# Side-chain changes in a minibinder for an electron transfer flavoprotein

The starting design is a 63-residue minibinder with one strand and three helices, modelled against an electron transfer flavoprotein subunit alpha/FixB family protein from Bacillota.

Starting binder: REAITMRADEDGRLSFRDLKRMLLDVFGDDELTSPRLRRFVAWLESVDDDDEDLFDALFRRRQ

Target: MVEAPQTVQRVHVLKQFFLPARPGIADAPVIVSAGRGIASQKNLQLVVELAGLLGGQCGVTRPLVDLGWAESSWQIGQTGQAVAPQLLIACGISGAIQHLAGISGARKIIAINTDPDAPVFSMADYRLVGDCIPILRQLIRFLRQ

Predicted structure:
Amino acid sequence: MVEAPQTVQRVHVLKQFFLPARPGIADAPVIVSAGRGIASQKNLQLVVELAGLLGGQCGVTRPLVDLGWAESSWQIGQTGQAVAPQLLIACGISGAIQHLAGISGARKIIAINTDPDAPVFSMADYRLVGDCIPILRQLIRFLRQ
Amino acid sequence: REAITMRADEDGRLSFRDLKRMLLDVFGDDELTSPRLRRFVAWLESVDDDDEDLFDALFRRRQ
């Protein structure tokens, strides 16, 4: 852990040589999180894109880290980062108790899942029942207007 | 609880009206204001709820 701040406005703005770590997901105003329901590592790109359009960060559940689809620093929930963003979008996440504990601080939760009985929906303000991939594409197209 | 449920159609798409209402509710809070999101919200507020042709074209486009 090395900090060598120069008089740069918010060290994350444009500089890079002392910013090796991923930006703090715990402080992100928006988090878009992916679970196994995204179906493939390639589809994680949609979650990353949506997070970027919203000015937020991408998170993942433990199974995606175990699959090698994402680094452990992206993990939220149980042993990862507990988060309290203004908005969390949970994509293809069933909502095991361990994950739900890590996201319970979010002020608004949008959950997307094919299973209308997915446990994650118990915490969601908006329950989007369907395949998360086409829904993610709709959201991205919307936001690119 | 008082969550709002939206269901995808046969093609896996949510209705434009449902998406618009959700996004206005979520991003109408000033705490999520970025210049990009502010412009998006202003645009979204300007579009008719029933402008299916516009959003059908936008949602079906390949990018």

The binder's strand pairs with the target backbone from Asp125 to Val129. Its first helix lays Leu19, Met22, Leu23, Val26 and Phe27 across a largely hydrophobic surface that includes target Leu54, Leu87, Tyr126 and Leu139. Its other helices gather around target Phe142.

All structures and binding effects here come from computational prediction, not from experiments. Each mutant is compared with the parent, the best design so far. Residues belong to the binder unless marked as the target's.

## R7K, F27Q and R61Y

Q: Would swapping the parent for this mutant improve predicted binding?

A: No, it is a setback. Phe27 rests against target Leu54 and Leu87, whereas polar Gln27 finds no lasting partner. Positions 7 and 61 have little contact to lose, so the missing ring is the likeliest cause, though it is not tested alone.

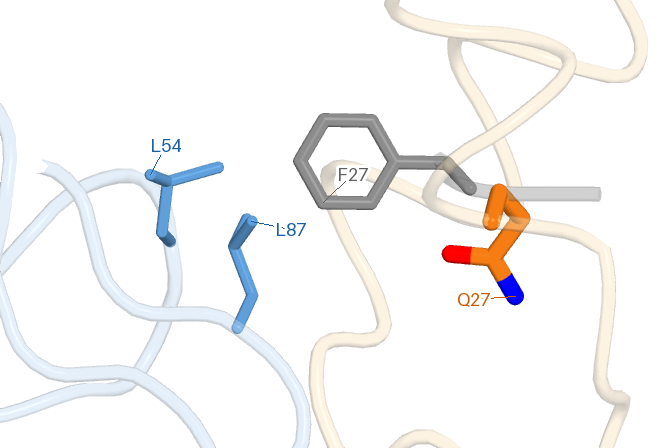
F27Q near target Leu54 and Leu87, with the old side chain gray, the new one orange and target residues blue. Each close-up shows one of several predicted models, with close polar atoms joined by dashes; the text goes by what most predictions agree on, which may be fewer bonds.

## R13K, L14F and R62K

Q: Is this set an upgrade?

A: No, more of a predicted sidegrade, and the parent stays. Phe14 keeps leucine's contacts with target Leu128 and Ile135 and adds target Val129, but loses a backbone hydrogen bond to target Gln138. Both lysines only graze the target. Gains and losses may cancel.

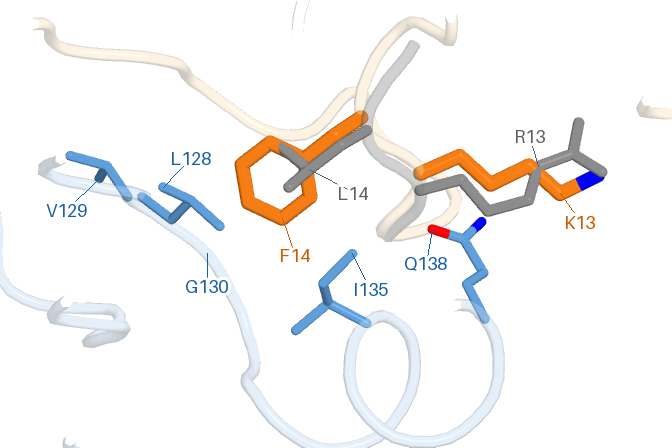
L14F and R13K with target Leu128, Val129, Gly130, Ile135 and Gln138.

## L58I

Q: Which direction does modelled binding move with L58I?

A: It stays about flat, so Leu58 remains. Ile58 lies against target Arg141, Phe142 and Gln145 but lacks the parent's backbone hydrogen bond to target Arg141, apparently an even trade.

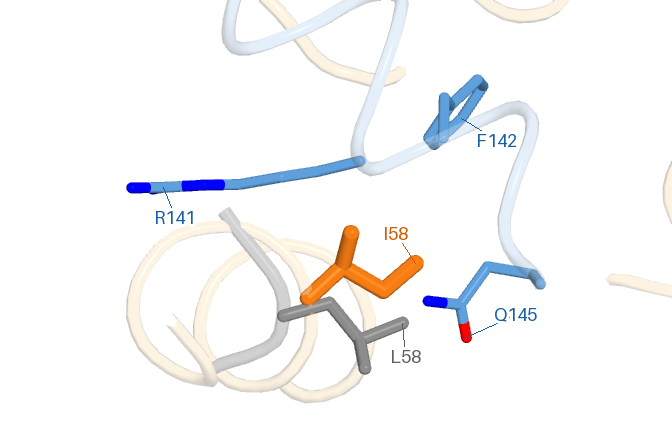
L58I beside target Arg141, Phe142 and Gln145.

## E31Q, F40W and L58S

Q: How do these changes rate for predicted binding?

A: Neutral, most likely, and none is kept. Trp40 still covers target Phe142 and Leu143 and adds a hydrogen bond to the former's backbone. Gln31 and Ser58 disengage, but Asp29 takes over the salt bridge to target Arg107, which may soften the loss.

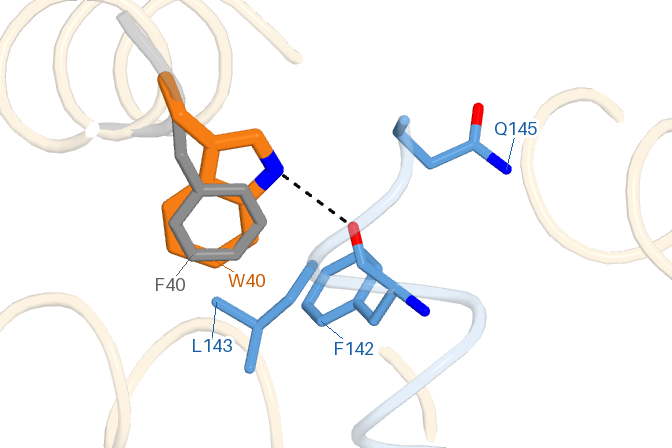
F40W beside target Phe142, Leu143 and Gln145.

## A3P, M6I and V47I

Q: Is the binder improved by this trio?

A: It appears not; the prediction hardly changes, and the parent stands. Ile6 preserves the backbone hydrogen bonds to target Arg127 and Val129, which may matter more than its lost contact with target Tyr126. Pro3 gives up target Asp125, and position 47 stays off the interface.

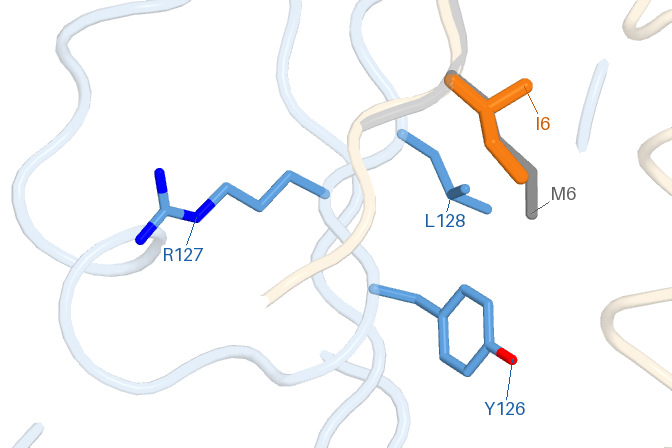
M6I with target Tyr126, Arg127 and Leu128.

## R62A

Q: Would replacing the parent with the R62A mutant help?

A: Yes, it is a predicted improvement and becomes the parent. Arg62 has no settled contact, whereas Ala62 tucks against target Arg137 and Arg141. A small, uncharged side chain plausibly approaches these positive residues more easily than another arginine. Elsewhere, Arg1 gains a salt bridge to target Asp125, while Leu23 and Leu44 leave target Phe142.

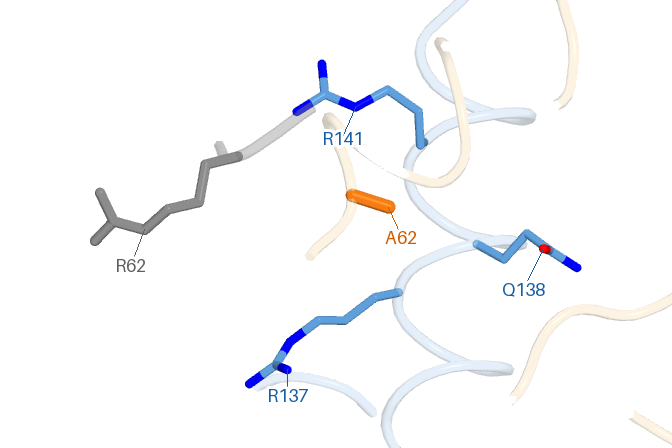
R62A near target Arg137, Gln138 and Arg141, with the old binder laid onto the new pose.

## R7E, L19I and E31A

Q: Do these changes amount to an upgrade?

A: No, a computed downgrade, and they are dropped. Glu7 loosens contact with target Val129, Ala31 cannot form the salt bridge to target Arg107, and Arg1 loses its bridge too. Ile19 keeps leucine's partners. Since an earlier mutant tolerates losing Glu31, the cause remains unclear.

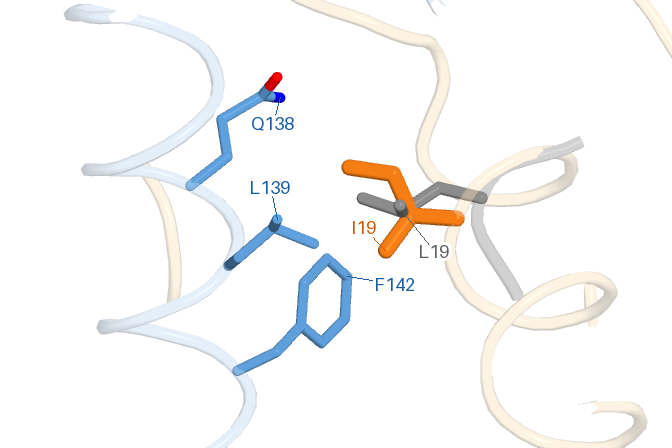
L19I with target Gln138, Leu139 and Phe142.

## R36T, F40S and R61A

Q: Which way does predicted binding go with this set?

A: Downward, so the parent stays. Thr36 loses arginine's contact with target Leu53 and its hydrogen bond to the backbone of target Leu143. Ser40 no longer reaches that target leucine, and Ala61 releases target Arg141. Short polar residues probably cover this hydrophobic patch poorly, although the changes cannot be separated.

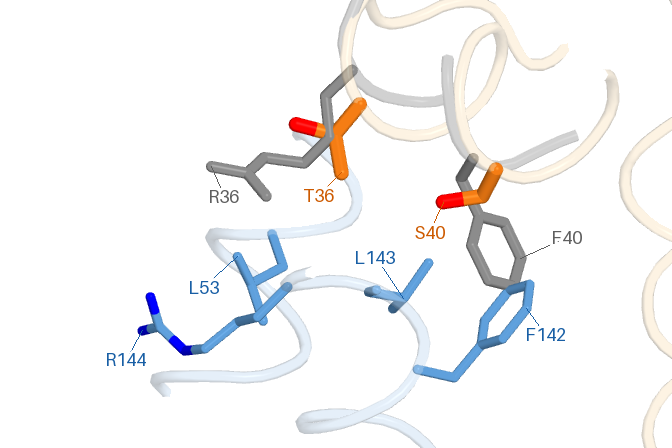
R36T and F40S with target Leu53, Phe142, Leu143 and Arg144.

## M6I, F59W and R61A

Q: How does this combination rate for modelled binding?

A: Beneficial, most likely, and all three changes carry forward. Trp59 retains phenylalanine's contact with target Gln138 and extends to target Pro134, a good partner for a broad aromatic ring. Ile6 maintains the strand pairing, while Ala61 touches target Arg141 without the former hydrogen bond. Trp59 is a tempting explanation, but no mutant isolates it.

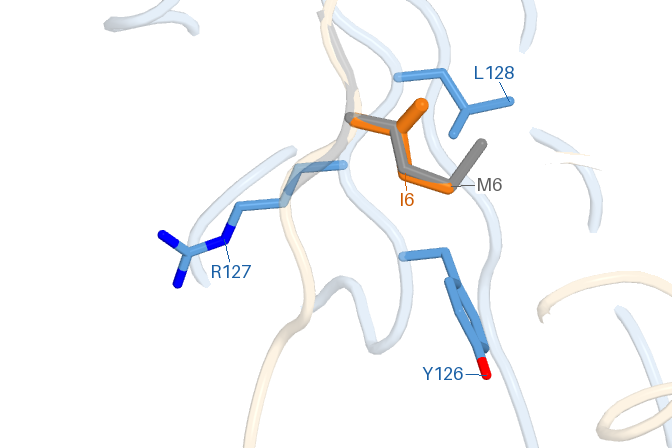
M6I beside target Tyr126, Arg127 and Leu128.

## R7W, M22I and F40Y

Q: Is the binder improved by these changes?

A: It appears not; predicted binding worsens sharply, and the parent stands. Flexible Met22 reaches target Ile110, which branched Ile22 misses. Trp43 and Trp59 also lose target Phe142 and Pro134, respectively. Trp7 and Tyr40 both add contacts, yet either could share the blame, since an added contact need not be a comfortable fit.

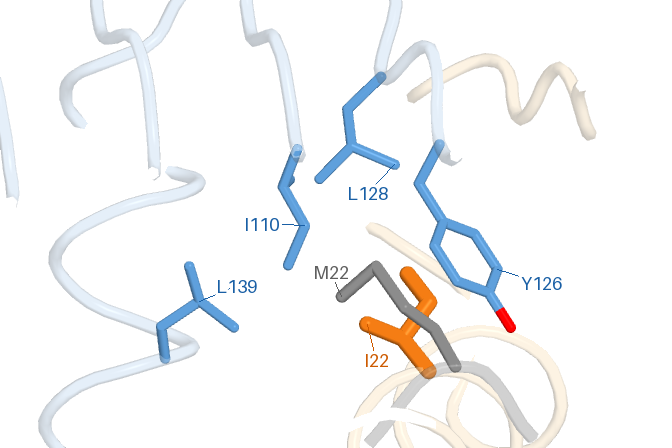
M22I among target Ile110, Tyr126, Leu128 and Leu139.

## A3P

Q: Would trading the parent for the A3P mutant improve computed binding?

A: No, it is a lateral move, and Ala3 stays. Pro3 keeps contact with target Arg127 but not target Asp125. This loop position seems to accept a rigid residue without profiting from it.

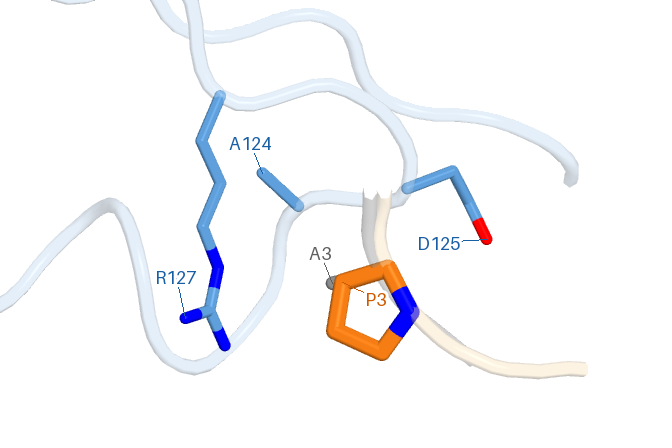
A3P near target Ala124, Asp125 and Arg127.

## V26I, F40L and F55L

Q: Is this mutant an upgrade?

A: Yes, a predicted upgrade, and it becomes the parent. Ile26, one carbon larger than valine, keeps target Leu87 and Tyr126 and also reaches target Ile110. Leu40 holds target Phe142 and Leu143 without a ring, while Leu55 withdraws from the interface. Better hydrophobic filling at position 26 is a reasonable inference, but the gain belongs to the set.

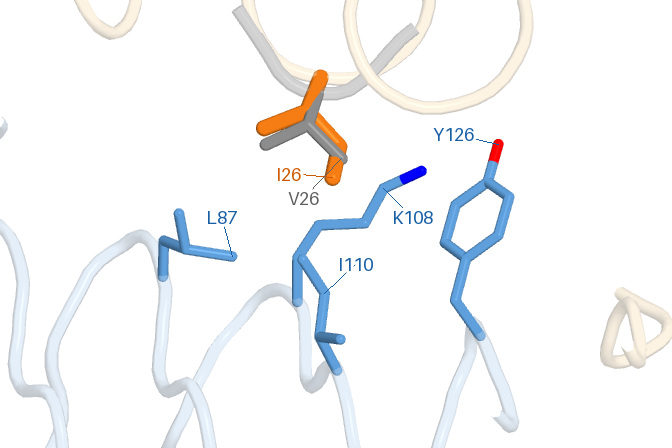
V26I with target Leu87, Lys108, Ile110 and Tyr126.

## F27Y

Q: Which direction does predicted binding take with F27Y?

A: Steeply downward, so Phe27 stays. Tyr27 still meets target Leu87 but loses target Leu54, and Leu32, Trp43 and Trp59 shed contacts too. The only added group is a hydroxyl, which suggests that this leucine-lined site has little tolerance for polarity or extra length.

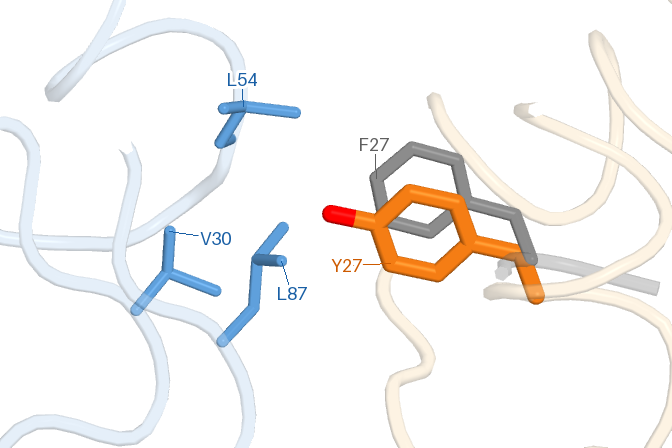
F27Y near target Val30, Leu54 and Leu87.

## I26V, L40Y and L58I

Q: How should this trio's expected effect on binding be rated?

A: Harmful, most likely, and it is discarded. Val26 gives up target Ile110. Tyr40 leaves target Phe142 and hydrogen-bonds to the backbone of target Leu53, while Arg36 loses that neighbour and its own hydrogen bond. L58I alone is neutral in an earlier parent, so suspicion falls on positions 26 and 40.

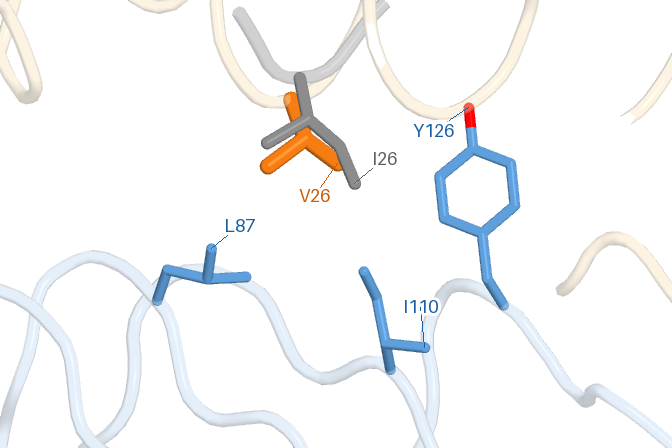
I26V with target Leu87, Ile110 and Tyr126.

## L23S

Q: Is the binder improved by L23S?

A: It appears not; modelled binding becomes far worse, and Leu23 is retained. Leucine sits against target Leu139, whereas serine merely brushes target Phe142. Arg36, Leu40 and Trp43 lose contacts as well. A small polar residue probably leaves a gap in the hydrophobic interface and unsettles the second helix.

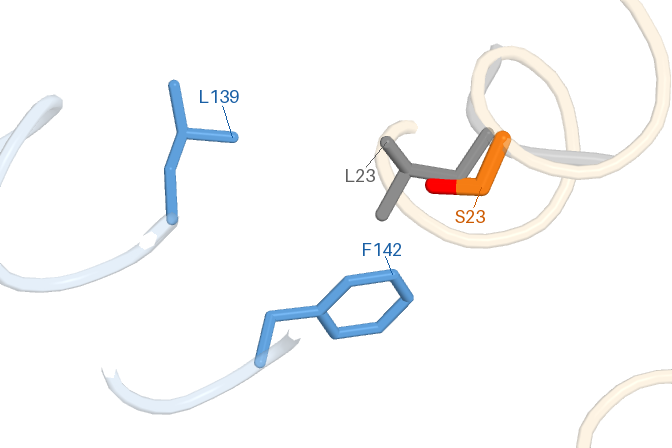
L23S beside target Leu139 and Phe142.

## L19N, F27W and A62Q

Q: Would this mutant serve better than the parent?

A: No, it is a large predicted setback and is not kept. Asn19 loses target Gln138 and Phe142, bulky Trp27 loses target Leu54, and Gln62 loses target Arg137 and Arg141. The binder also shifts on the target, so no single change can be blamed.

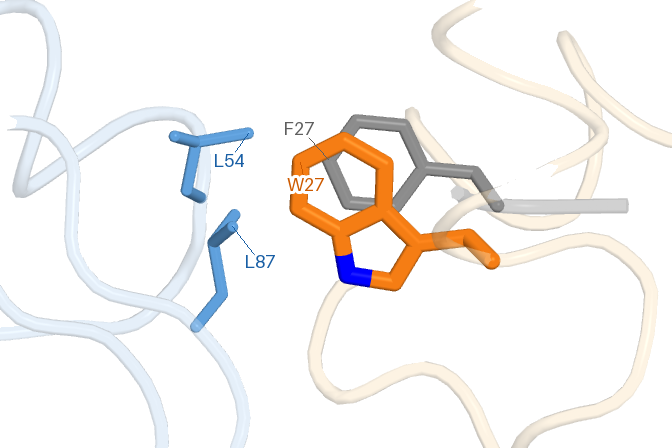
F27W near target Leu54 and Leu87.

## E31G

Q: Is E31G an upgrade?

A: No, the prediction makes it a sidegrade, and Glu31 stays. Glycine gives up the salt bridge to target Arg107 and only skims target Gln86. That bridge seems to contribute little, as is common for charge pairs exposed to water.

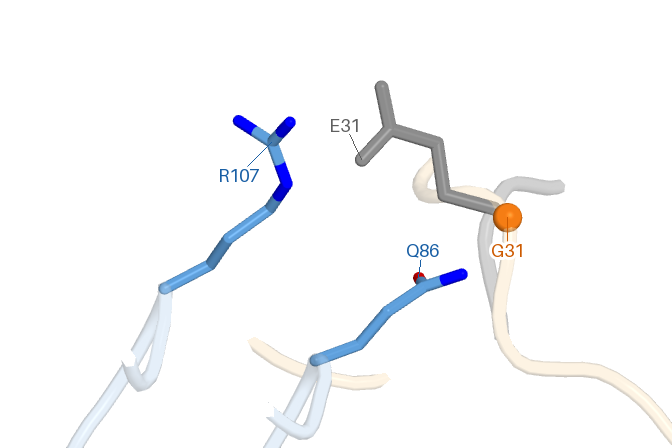
E31G near target Gln86 and Arg107.

## The resulting design

The best design overall carries M6I, V26I, F40L, F55L, F59W, R61A and R62A. It is predicted to bind far better than the starting design, with a confidently modelled interface.

Final binder: REAITIRADEDGRLSFRDLKRMLLDIFGDDELTSPRLRRLVAWLESVDDDDEDLLDALWRAAQ

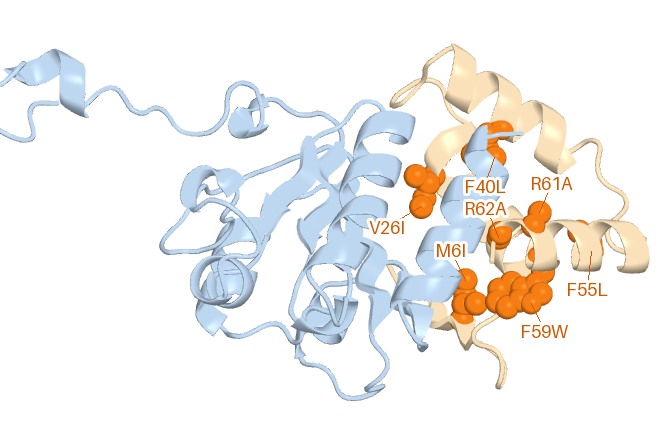
The whole final complex, with the target pale blue, the binder pale orange and side chains that differ from the start as orange spheres.

## What this target wants

The predictions favor a paired strand beside a closely fitted hydrophobic helix. Ile4, Ile6 and Ala8 supply backbone hydrogen bonds to target Asp125, Arg127 and Val129, and methionine also serves at position 6. The clearest side-chain preferences are Phe27, against target Leu54 and Leu87, and Leu23, against target Leu139. Leu19, Met22 and Ile26 complete that face, though their support comes only from combined changes.

Around target Phe142 and Leu143, the favored designs keep long Arg36 and a hydrophobic residue such as leucine at position 40. They place small Ala62 beside target Arg137 and Arg141, and may benefit from Trp59 reaching target Pro134. Positions 3, 31 and 58 accept the single changes tried.

The predictions argue against polar or larger replacements for Phe27, serine at position 23 and arginine at position 62. Serine and tyrosine at position 40 also deserve caution, as they appear only in poorer mutants, always alongside other changes.